# Shaping a minibinder against a GGDEF domain-containing protein

The target is a GGDEF domain-containing protein from Actinomycetota.

Target sequence, possibly a single domain of the protein: MNDDTIELTNVEERLQERIRDLESENAHLRLQLAIMSSTDPVTGLANRAGIVDSIEVAINRLPRMSEPFAVVGVRFPQLNELNDDDLRIDAVRDLGALLAAGLRNVDRVGRIDDTTFVAVLANIPTDHVSTVTDRTRGTLGALVEVAGLPESSLEPGLCAISVVDPAHQTNAMVLLETISEHLSSGETSLVVF

Starting minibinder: DDDDDDEDDEEDEEELEEIAKKFMEFFKSKLKKRKGRSGSKTTTIIVPLFAFVILILLNLFIF

Predicted starting complex, target first:
């Protein structure tokens, strides 16, 4: 009895020590995951969390540095029409790489869900953003006409938010929700904050 | 005065043309690889998406 009780106590102590070690390893792995969780493993770009962080940095800089910024969402729902997973993954990687190659080092681009990329454009005035959205809308229409492509079923969505008012309280989640709402319409849109 | 403005516009156009050529070569390379796997869907789905991204980037580079 006493030897069995001592053995059970020793086993319990070893189990509790192992539980504490596993909880410590779990906490460490979750911290590593949180650090690595800012990156989309398919494209190597930022993921939603990484884009949230970039937007929050830009929001905090706006009142301090007077640096208006833009959040640009681009949605490619047509990717879901690719039944070949390898083809879809390659297309996602190549679209992401193209977006990243075309942006400045101060800009950030990420993939926030299967079909949506978001870019955070530093220090860009509203009239530049509106020029981009207006030209994109006009040029896409001409491309659809010349190429003979179906009008709406192949159009990607674009929504740009120009953030200029430091007194307008906002956060990254509000901006991304606004992006998602406008992208659902399938039209190119500009929102000014 | 006017010649300086025209020269600046020409330099910007040449720079944009070089960037567009670089993106078009990247685009053509990806089309060749994909045409062997699913040519119909590459042409009707992927090509327009790449064209749209190139348009966004060109419009950003202009301003």
């Amino acid at each position: 009895m006493n030897d069995d009780t001592i053995e059970l106590t020793n086993v319990e102590e070893r189990l509790q020590e192992r539980i504490r070690d596993l909880e410590s390893e779990n906490a460490h792995l979750r911290l590593q995951l949180a650090i690595m969780s800012s990156t989309d493993p398919v494209t190597g770009l930022a993921n939603r969390a990484g884009i949230v962080d970039s937007i929050e940095v830009a929001i905090n800089r706006l009142p301090r540095m007077s640096e208006p910024f833009a959040v640009v969402g681009v949605r490619f729902p047509q990717l879901n029409e690719l039944n070949d997973d390898d083809l879809r993954i390659d297309a996602v990687r190549d679209l992401g790489a193209l977006l990243a190659a075309g942006l400045r080092n101060v800009d950030r681009v990420g993939r926030i869900d299967d079909t949506t990329f978001v870019a955070v454009l530093a220090n860009i005035p509203t009239d530049h953003v509106s020029t981009v959205t207006d030209r994109t809308r006009g040029t896409l229409g001409a491309l659809v006409e010349v190429a003979g492509l179906p009008e709406s079923s192949l159009e990607p969505g674009l929504c740009a938010i120009s953030v200029v008012d430091p007194a307008h309280q906002t956060n990254a989640m509000v901006l991304l929700e606004t992006i998602s709402e406008h992208l659902s319409s399938g039209e190119t849109s500009l929102v000014v904050f | 005065d006017d010649d300086d403005d025209d020269e600046d516009d020409e330099e910007d156009e040449e720079e944009l043309e070089e960037i567009a050529k670089k993106f078009m070569e990247f685009f053509k390379s990806k089309l060749k690889k994909r045409k062997g796997r699913s040519g119909s869907k590459t042409t009707t789905i992927i090509v327009p998406l790449f064209a749209f991204v190139i348009l966004i980037l060109l419009n950003l580079f202009i301003f």

All structures and binding effects described here are computed, and none has been measured.

## The second helix and the target's hydrophobic surface

The first variant is F50->R + L60->D, and its predicted effect is negative. Both positions lie on the binder's second helix, where F50 rests against target D94 and L95, and L60 against target L121 and V132. With the swaps, the binder has no reliable modelled placement. Putting a carboxylate against nonpolar side chains is costly, which makes L60->D a plausible cause, although the pair cannot separate the two. The starting design remains the current lead.

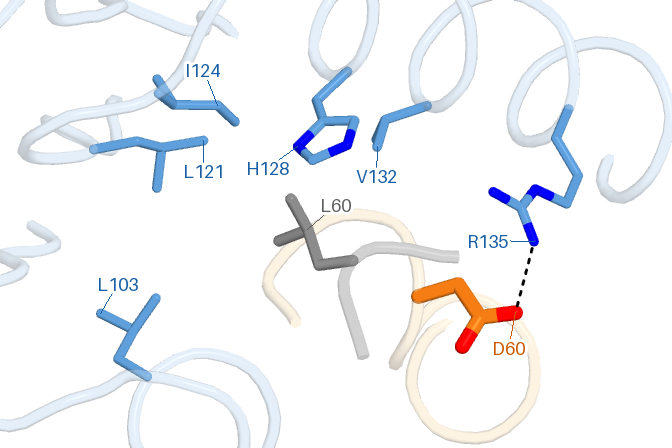
L60->D, with the old side chain in gray, the new one in orange, and target residues including L121, H128 and V132 in blue. Throughout, dashed lines are the polar contacts of just the one model drawn; some don't hold up in repeat predictions, and the text doesn't count them.

F23->R + F52->L is disfavored by the calculation. F23, on the binder's first helix, has no lasting contact with the target in the current lead. F52, on the second, nestles among target V74, T136, L140 and P156. The variant's position on the target is uncertain, so only the old contacts offer a clue, and they point toward the loss of the F52 ring.

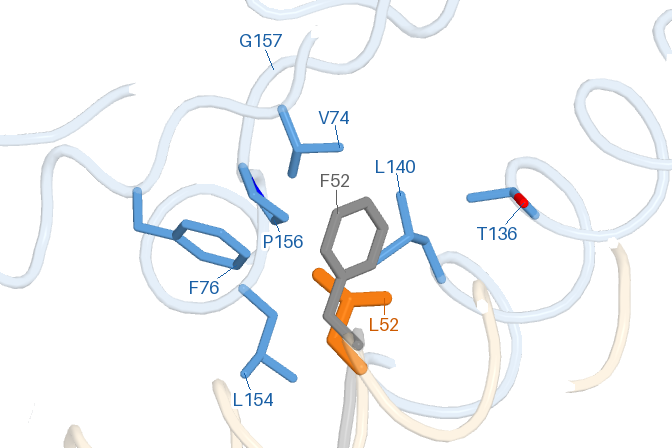
F52->L among target residues including V74, F76, T136, L140 and P156.

## The first helix and the neighboring core

For F26->Q + K30->Q, both on the first helix, the predicted effect is about neutral. Binder F26 touches target L98, and binder K30 forms a salt bridge with target D94. Neither glutamine keeps a steady contact, and binder R34 also lets go of target L87. These interactions seem to add little to the starting design, which stays the current lead.

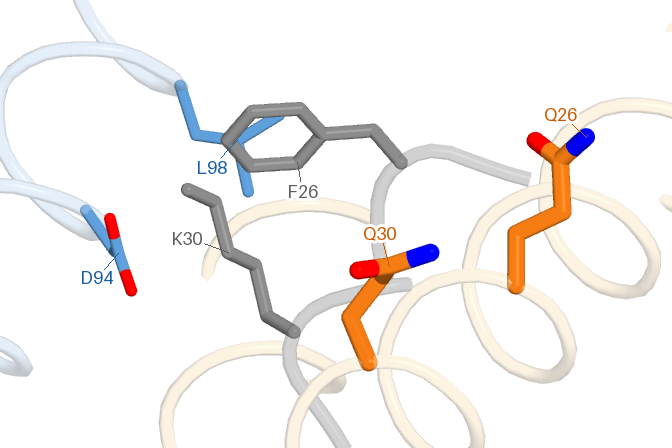
F26->Q + K30->Q beside target D94 and L98.

Next comes F52->L alone, and the calculation disfavors it. Once more the binder cannot be placed with confidence, so this swap is enough to do harm without F23->R. Leucine is still hydrophobic, but it is smaller than phenylalanine and lacks its flat face. It probably underfills the space between target V74, T136, L140 and P156.

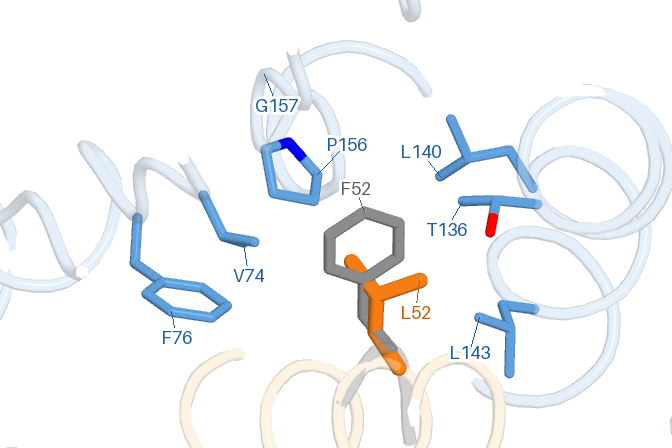
F52->L with nearby target residues, including V74, L140, L143 and P156.

F26->W + R34->M leaves the prediction essentially unchanged. The larger tryptophan keeps the contact with target L98 and extends to D94, while methionine gives up the arginine's contacts with target L87 and D90. A gain and a loss may cancel, or both may be minor. Neither swap is carried forward.

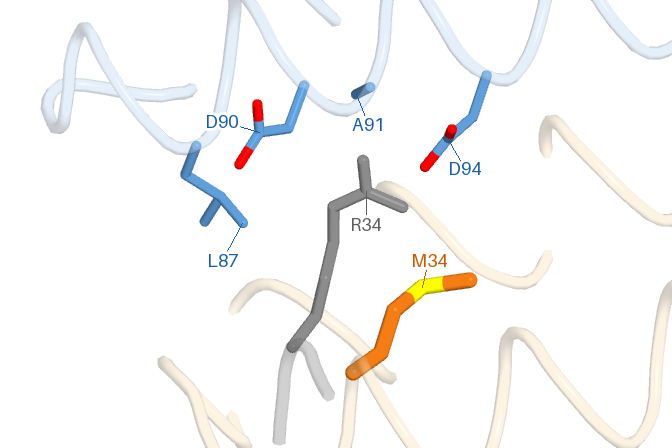
R34->M near target L87, D90, A91 and D94.

## The middle and far end of the second helix

With V53->Y + N59->W, the predicted effect is negative. Binder V53 fits against target F76, L98 and L99, while binder N59 lies along target V132 and R135 and hydrogen-bonds to T136. No dependable arrangement emerges for the variant. Both swaps add considerable bulk where the surfaces already meet, so crowding is a reasonable guess, and losing the asparagine's hydrogen bond may contribute.

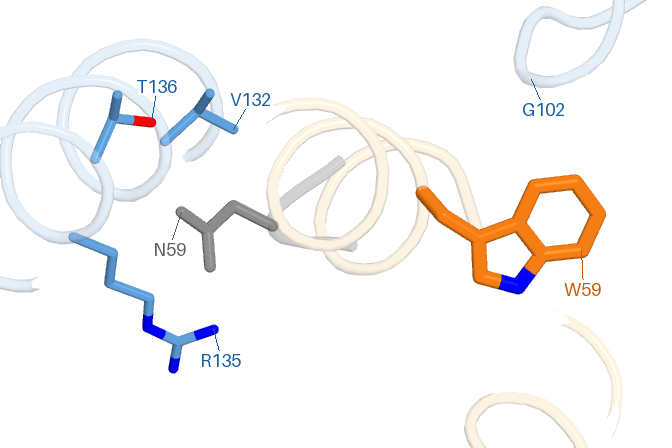
N59->W, with the variant laid onto the earlier design's pose, near target G102, V132, R135 and T136.

The calculation disfavors R34->E + I56->A, which changes one position on each helix. In the current lead, R34 lies against target L87 and D90, and I56 meets target V74. The variant's contacts cannot be read reliably. Glutamate would bring a negative charge close to target D90, and alanine would remove most of a hydrophobic side chain, so either could be responsible.

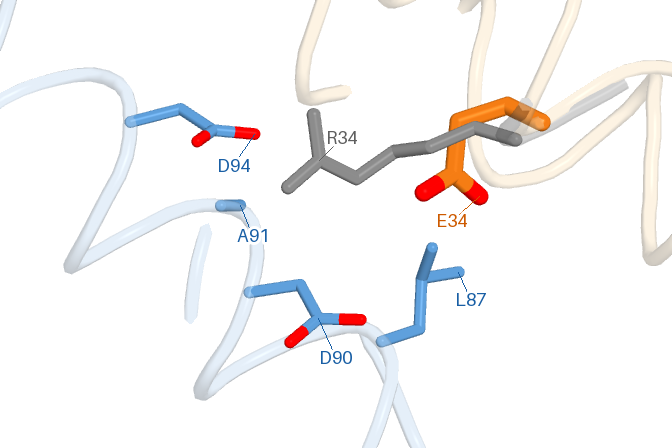
R34->E, with the variant overlaid on the earlier design's pose, beside target L87, D90, A91 and D94.

## The early turns of the second helix

P48->M + F50->R has a large positive predicted effect. Binder P48 touches only target L149, whereas methionine keeps that contact and reaches Q78, L143, V144, A147 and P156. Replacing proline may also steady the helix by restoring a backbone hydrogen-bond donor. Binder R50 trades the phenylalanine's packing against target D94 and L95 for a salt bridge to D94 and contact with L98.

The first helix adjusts too. Its K30 loses target D94 and its R34 loses target L87, while its L16 gains target R135 and its M24 gains target L143 and V146. The methionine's reach is an appealing explanation, but neither swap is tested alone. Arginine is evidently acceptable at position 50 here, which adds to the suspicion of L60->D in the first variant. Both swaps enter the current lead.

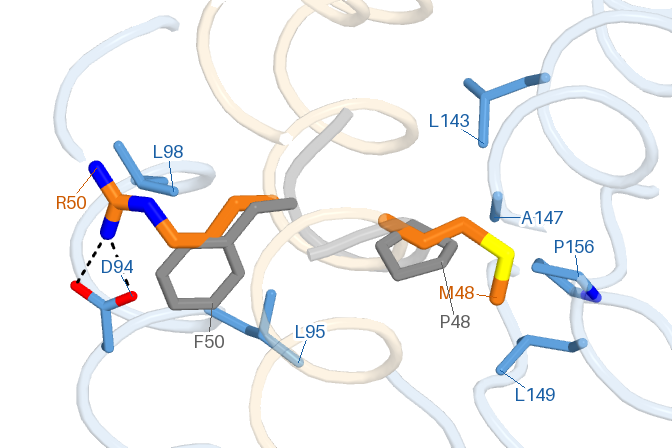
P48->M + F50->R with target residues including D94, L98, L143, A147 and L149.

I45->Y + L49->I is strongly disfavored by the calculation. Binder I45 sits against target Q78, E81, L82 and L149, and binder L49 is tucked among target F76, Q78, L79 and L95. The variant yields no trustworthy complex. Tyrosine may be too large for its site, and isoleucine, which branches closer to the backbone than leucine, may be a poor fit despite having the same size.

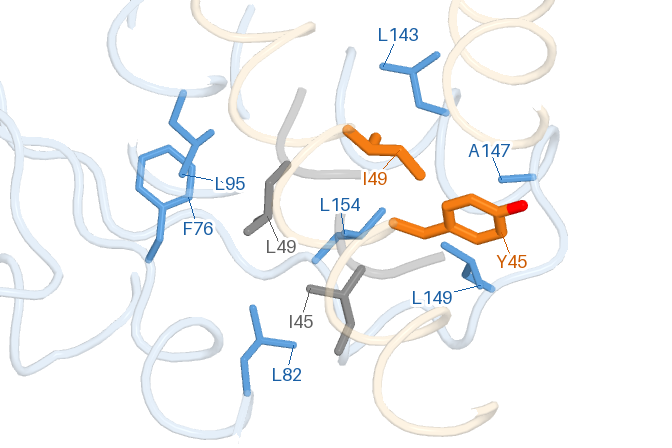
I45->Y + L49->I with target residues including F76, L82, L95 and L149.

## Around target R135, D94 and L143

On the first helix, I19->R has a positive predicted effect. Binder I19 makes no steady contact, and the new arginine ends up near target R135. Like charges would ordinarily repel, so the contacts do not explain this result. The swap joins the current lead.

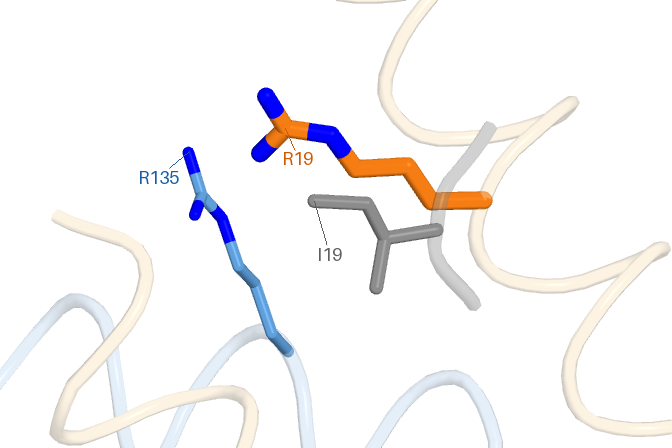
I19->R near target R135.

R34->Y + R50->L is favored by the calculation. Binder R34 has no stable partner by this stage, but tyrosine lies against target L87, D90 and D94, hydrogen-bonding to D94 and to the backbone of D90 and A91. Binder L50 gives up the arginine's salt bridge and settles against target D94 and L95, much as the original phenylalanine does.

Elsewhere, binder F23 shifts from target T139 and L143 to L98 and G102, binder F26 gains target D94, and binder L16 leaves target R135. Tyrosine's ring and hydroxyl seem well suited to a patch that mixes nonpolar and acidic groups, though the credit belongs to the pair. Both swaps are kept.

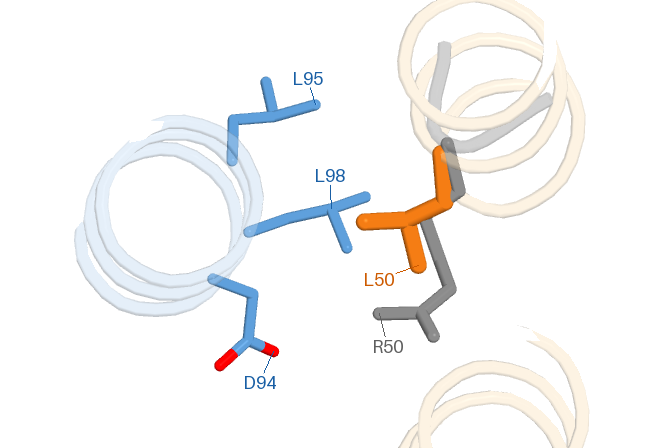
R50->L beside target D94, L95 and L98.

The calculation is roughly indifferent to A51->N, on the second helix. Alanine and asparagine alike only graze target L143. Binder T44 picks up target A147, while binder I56 loses target L158. Position 51 appears peripheral enough to accept a small polar side chain, but the current lead keeps its alanine.

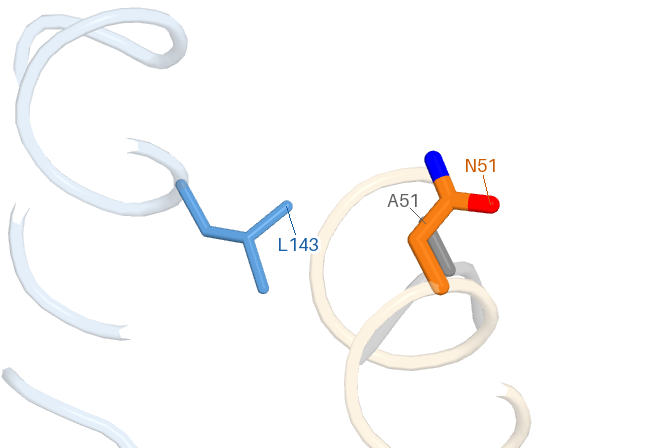
A51->N next to target L143.

## The connecting loop and the helices on either side

For K30->H + S38->Q, the predicted effect is strongly negative. In the current lead, K30 on the first helix has regained its salt bridge with target D94. Histidine, mostly uncharged at neutral pH, touches that residue without forming the bridge. In the binder's loop, serine and glutamine both contact target L87.

The lost bridge is a possible cause, yet losing it earlier through F26->Q + K30->Q makes little difference, so its value would have to depend on the surrounding design. The variant even adds contacts, from binder F26, I45 and I46 to target A97, E81 and L87 respectively. The size of the setback remains unexplained.

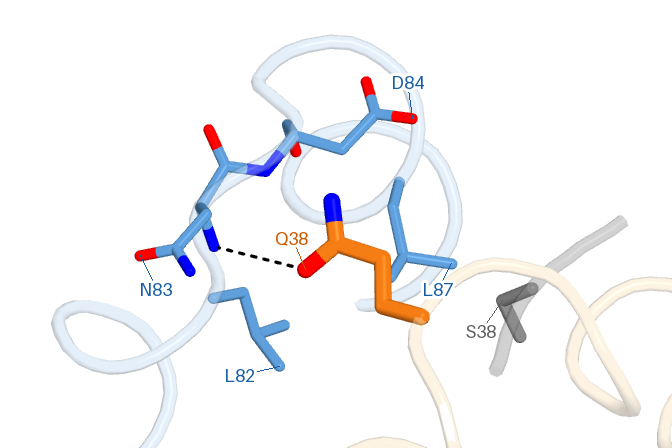
S38->Q near target L82, N83, D84 and L87.

The calculation favors T42->E + I56->F, toward opposite ends of the second helix. Binder E42 keeps the threonine's contact with target L82 and extends to L87. Binder F56 retains target L158 and exchanges V74 for V72 and V132. Binder I46 also gains target L87, and binder L55 gains target L143. A larger ring may fill the hydrophobic site at position 56 more fully, which would agree with the unfavorable variant carrying alanine there, but neither test isolates that position. The pair is added to the current lead.

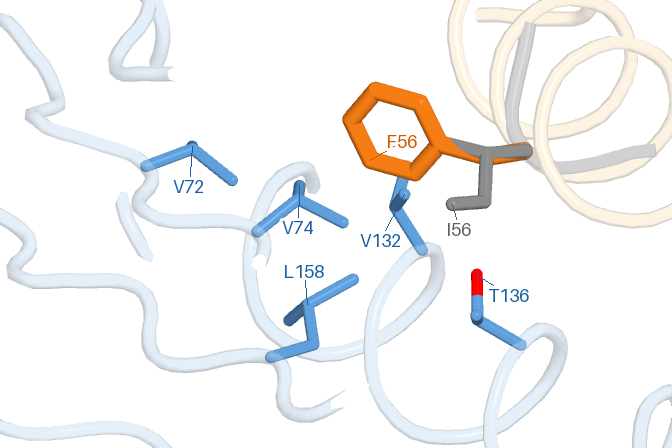
I56->F among target V72, V74, V132, T136 and L158.

D12->E + F26->L, both on the first helix, has a negative predicted effect. Neither acidic side chain at binder position 12 engages the target steadily. Binder F26 covers target D94 and L98, whereas leucine just brushes L98. Binder M48 also loses target A147, and binder L55 loses target L143. The missing ring is the likelier cause. Since glutamine is tolerated here in an earlier pair, the ring may matter only once the neighboring contacts have changed.

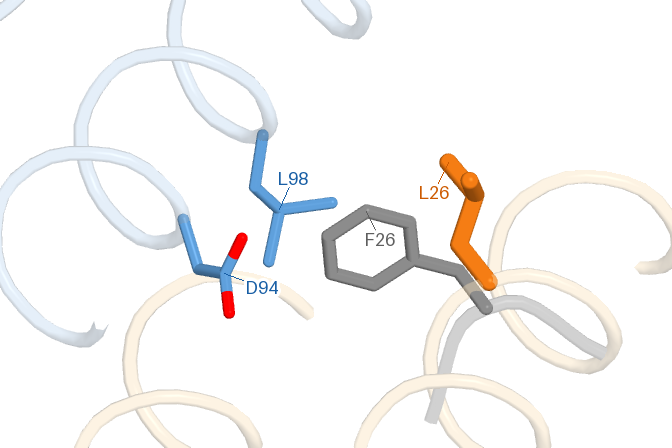
F26->L beside target D94 and L98.

## The whole interface

The best design carries I19->R + R34->Y + T42->E + P48->M + F50->L + I56->F. The calculation strongly favors it over the start, and its interface is predicted with confidence.

Final sequence: DDDDDDEDDEEDEEELEERAKKFMEFFKSKLKKYKGRSGSKETTIIVMLLAFVILFLLNLFIF

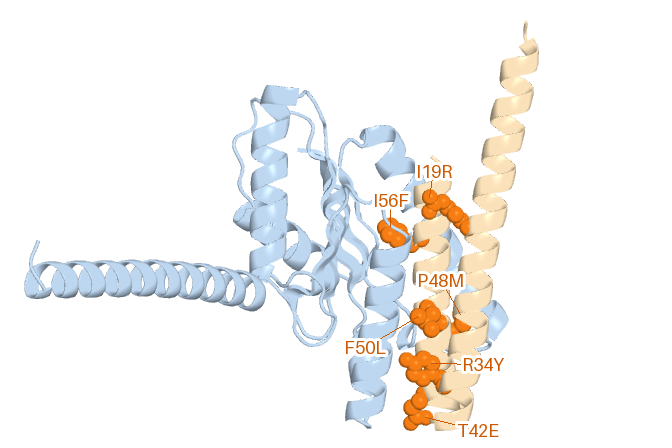
The final complex, with the target in pale blue, the binder in pale orange, and side chains that differ from the start as orange spheres.

The predictions favor a binder whose second helix lays a long hydrophobic face across the target. The clearest single requirement is at binder position 52, where phenylalanine is preferred to leucine against target L140 and P156. Paired swaps support a long, flexible methionine at binder position 48, reaching target L143 and A147, and a large aromatic at 56, against target V72, V132 and L158. They also argue for keeping binder I45, L49, V53, N59 and L60. Binder positions 50 and 51 look more permissive.

Along the target's L87, D90 and D94, the favored binder mixes packing with polar interactions, offering an aromatic at 26, lysine at 30, a hydrogen-bonding tyrosine at 34 and glutamate at 42. Arginine at binder position 19 is also favored, for no evident structural reason.

On the binder, the predictions advise against shrinking F52. Less certainly, because the swaps come in pairs, they discourage smaller side chains at 56 or, in the final setting, at 26, acids at 34 or 60, bulky aromatics at 45, 53 or 59, and combining histidine at 30 with glutamine at 38.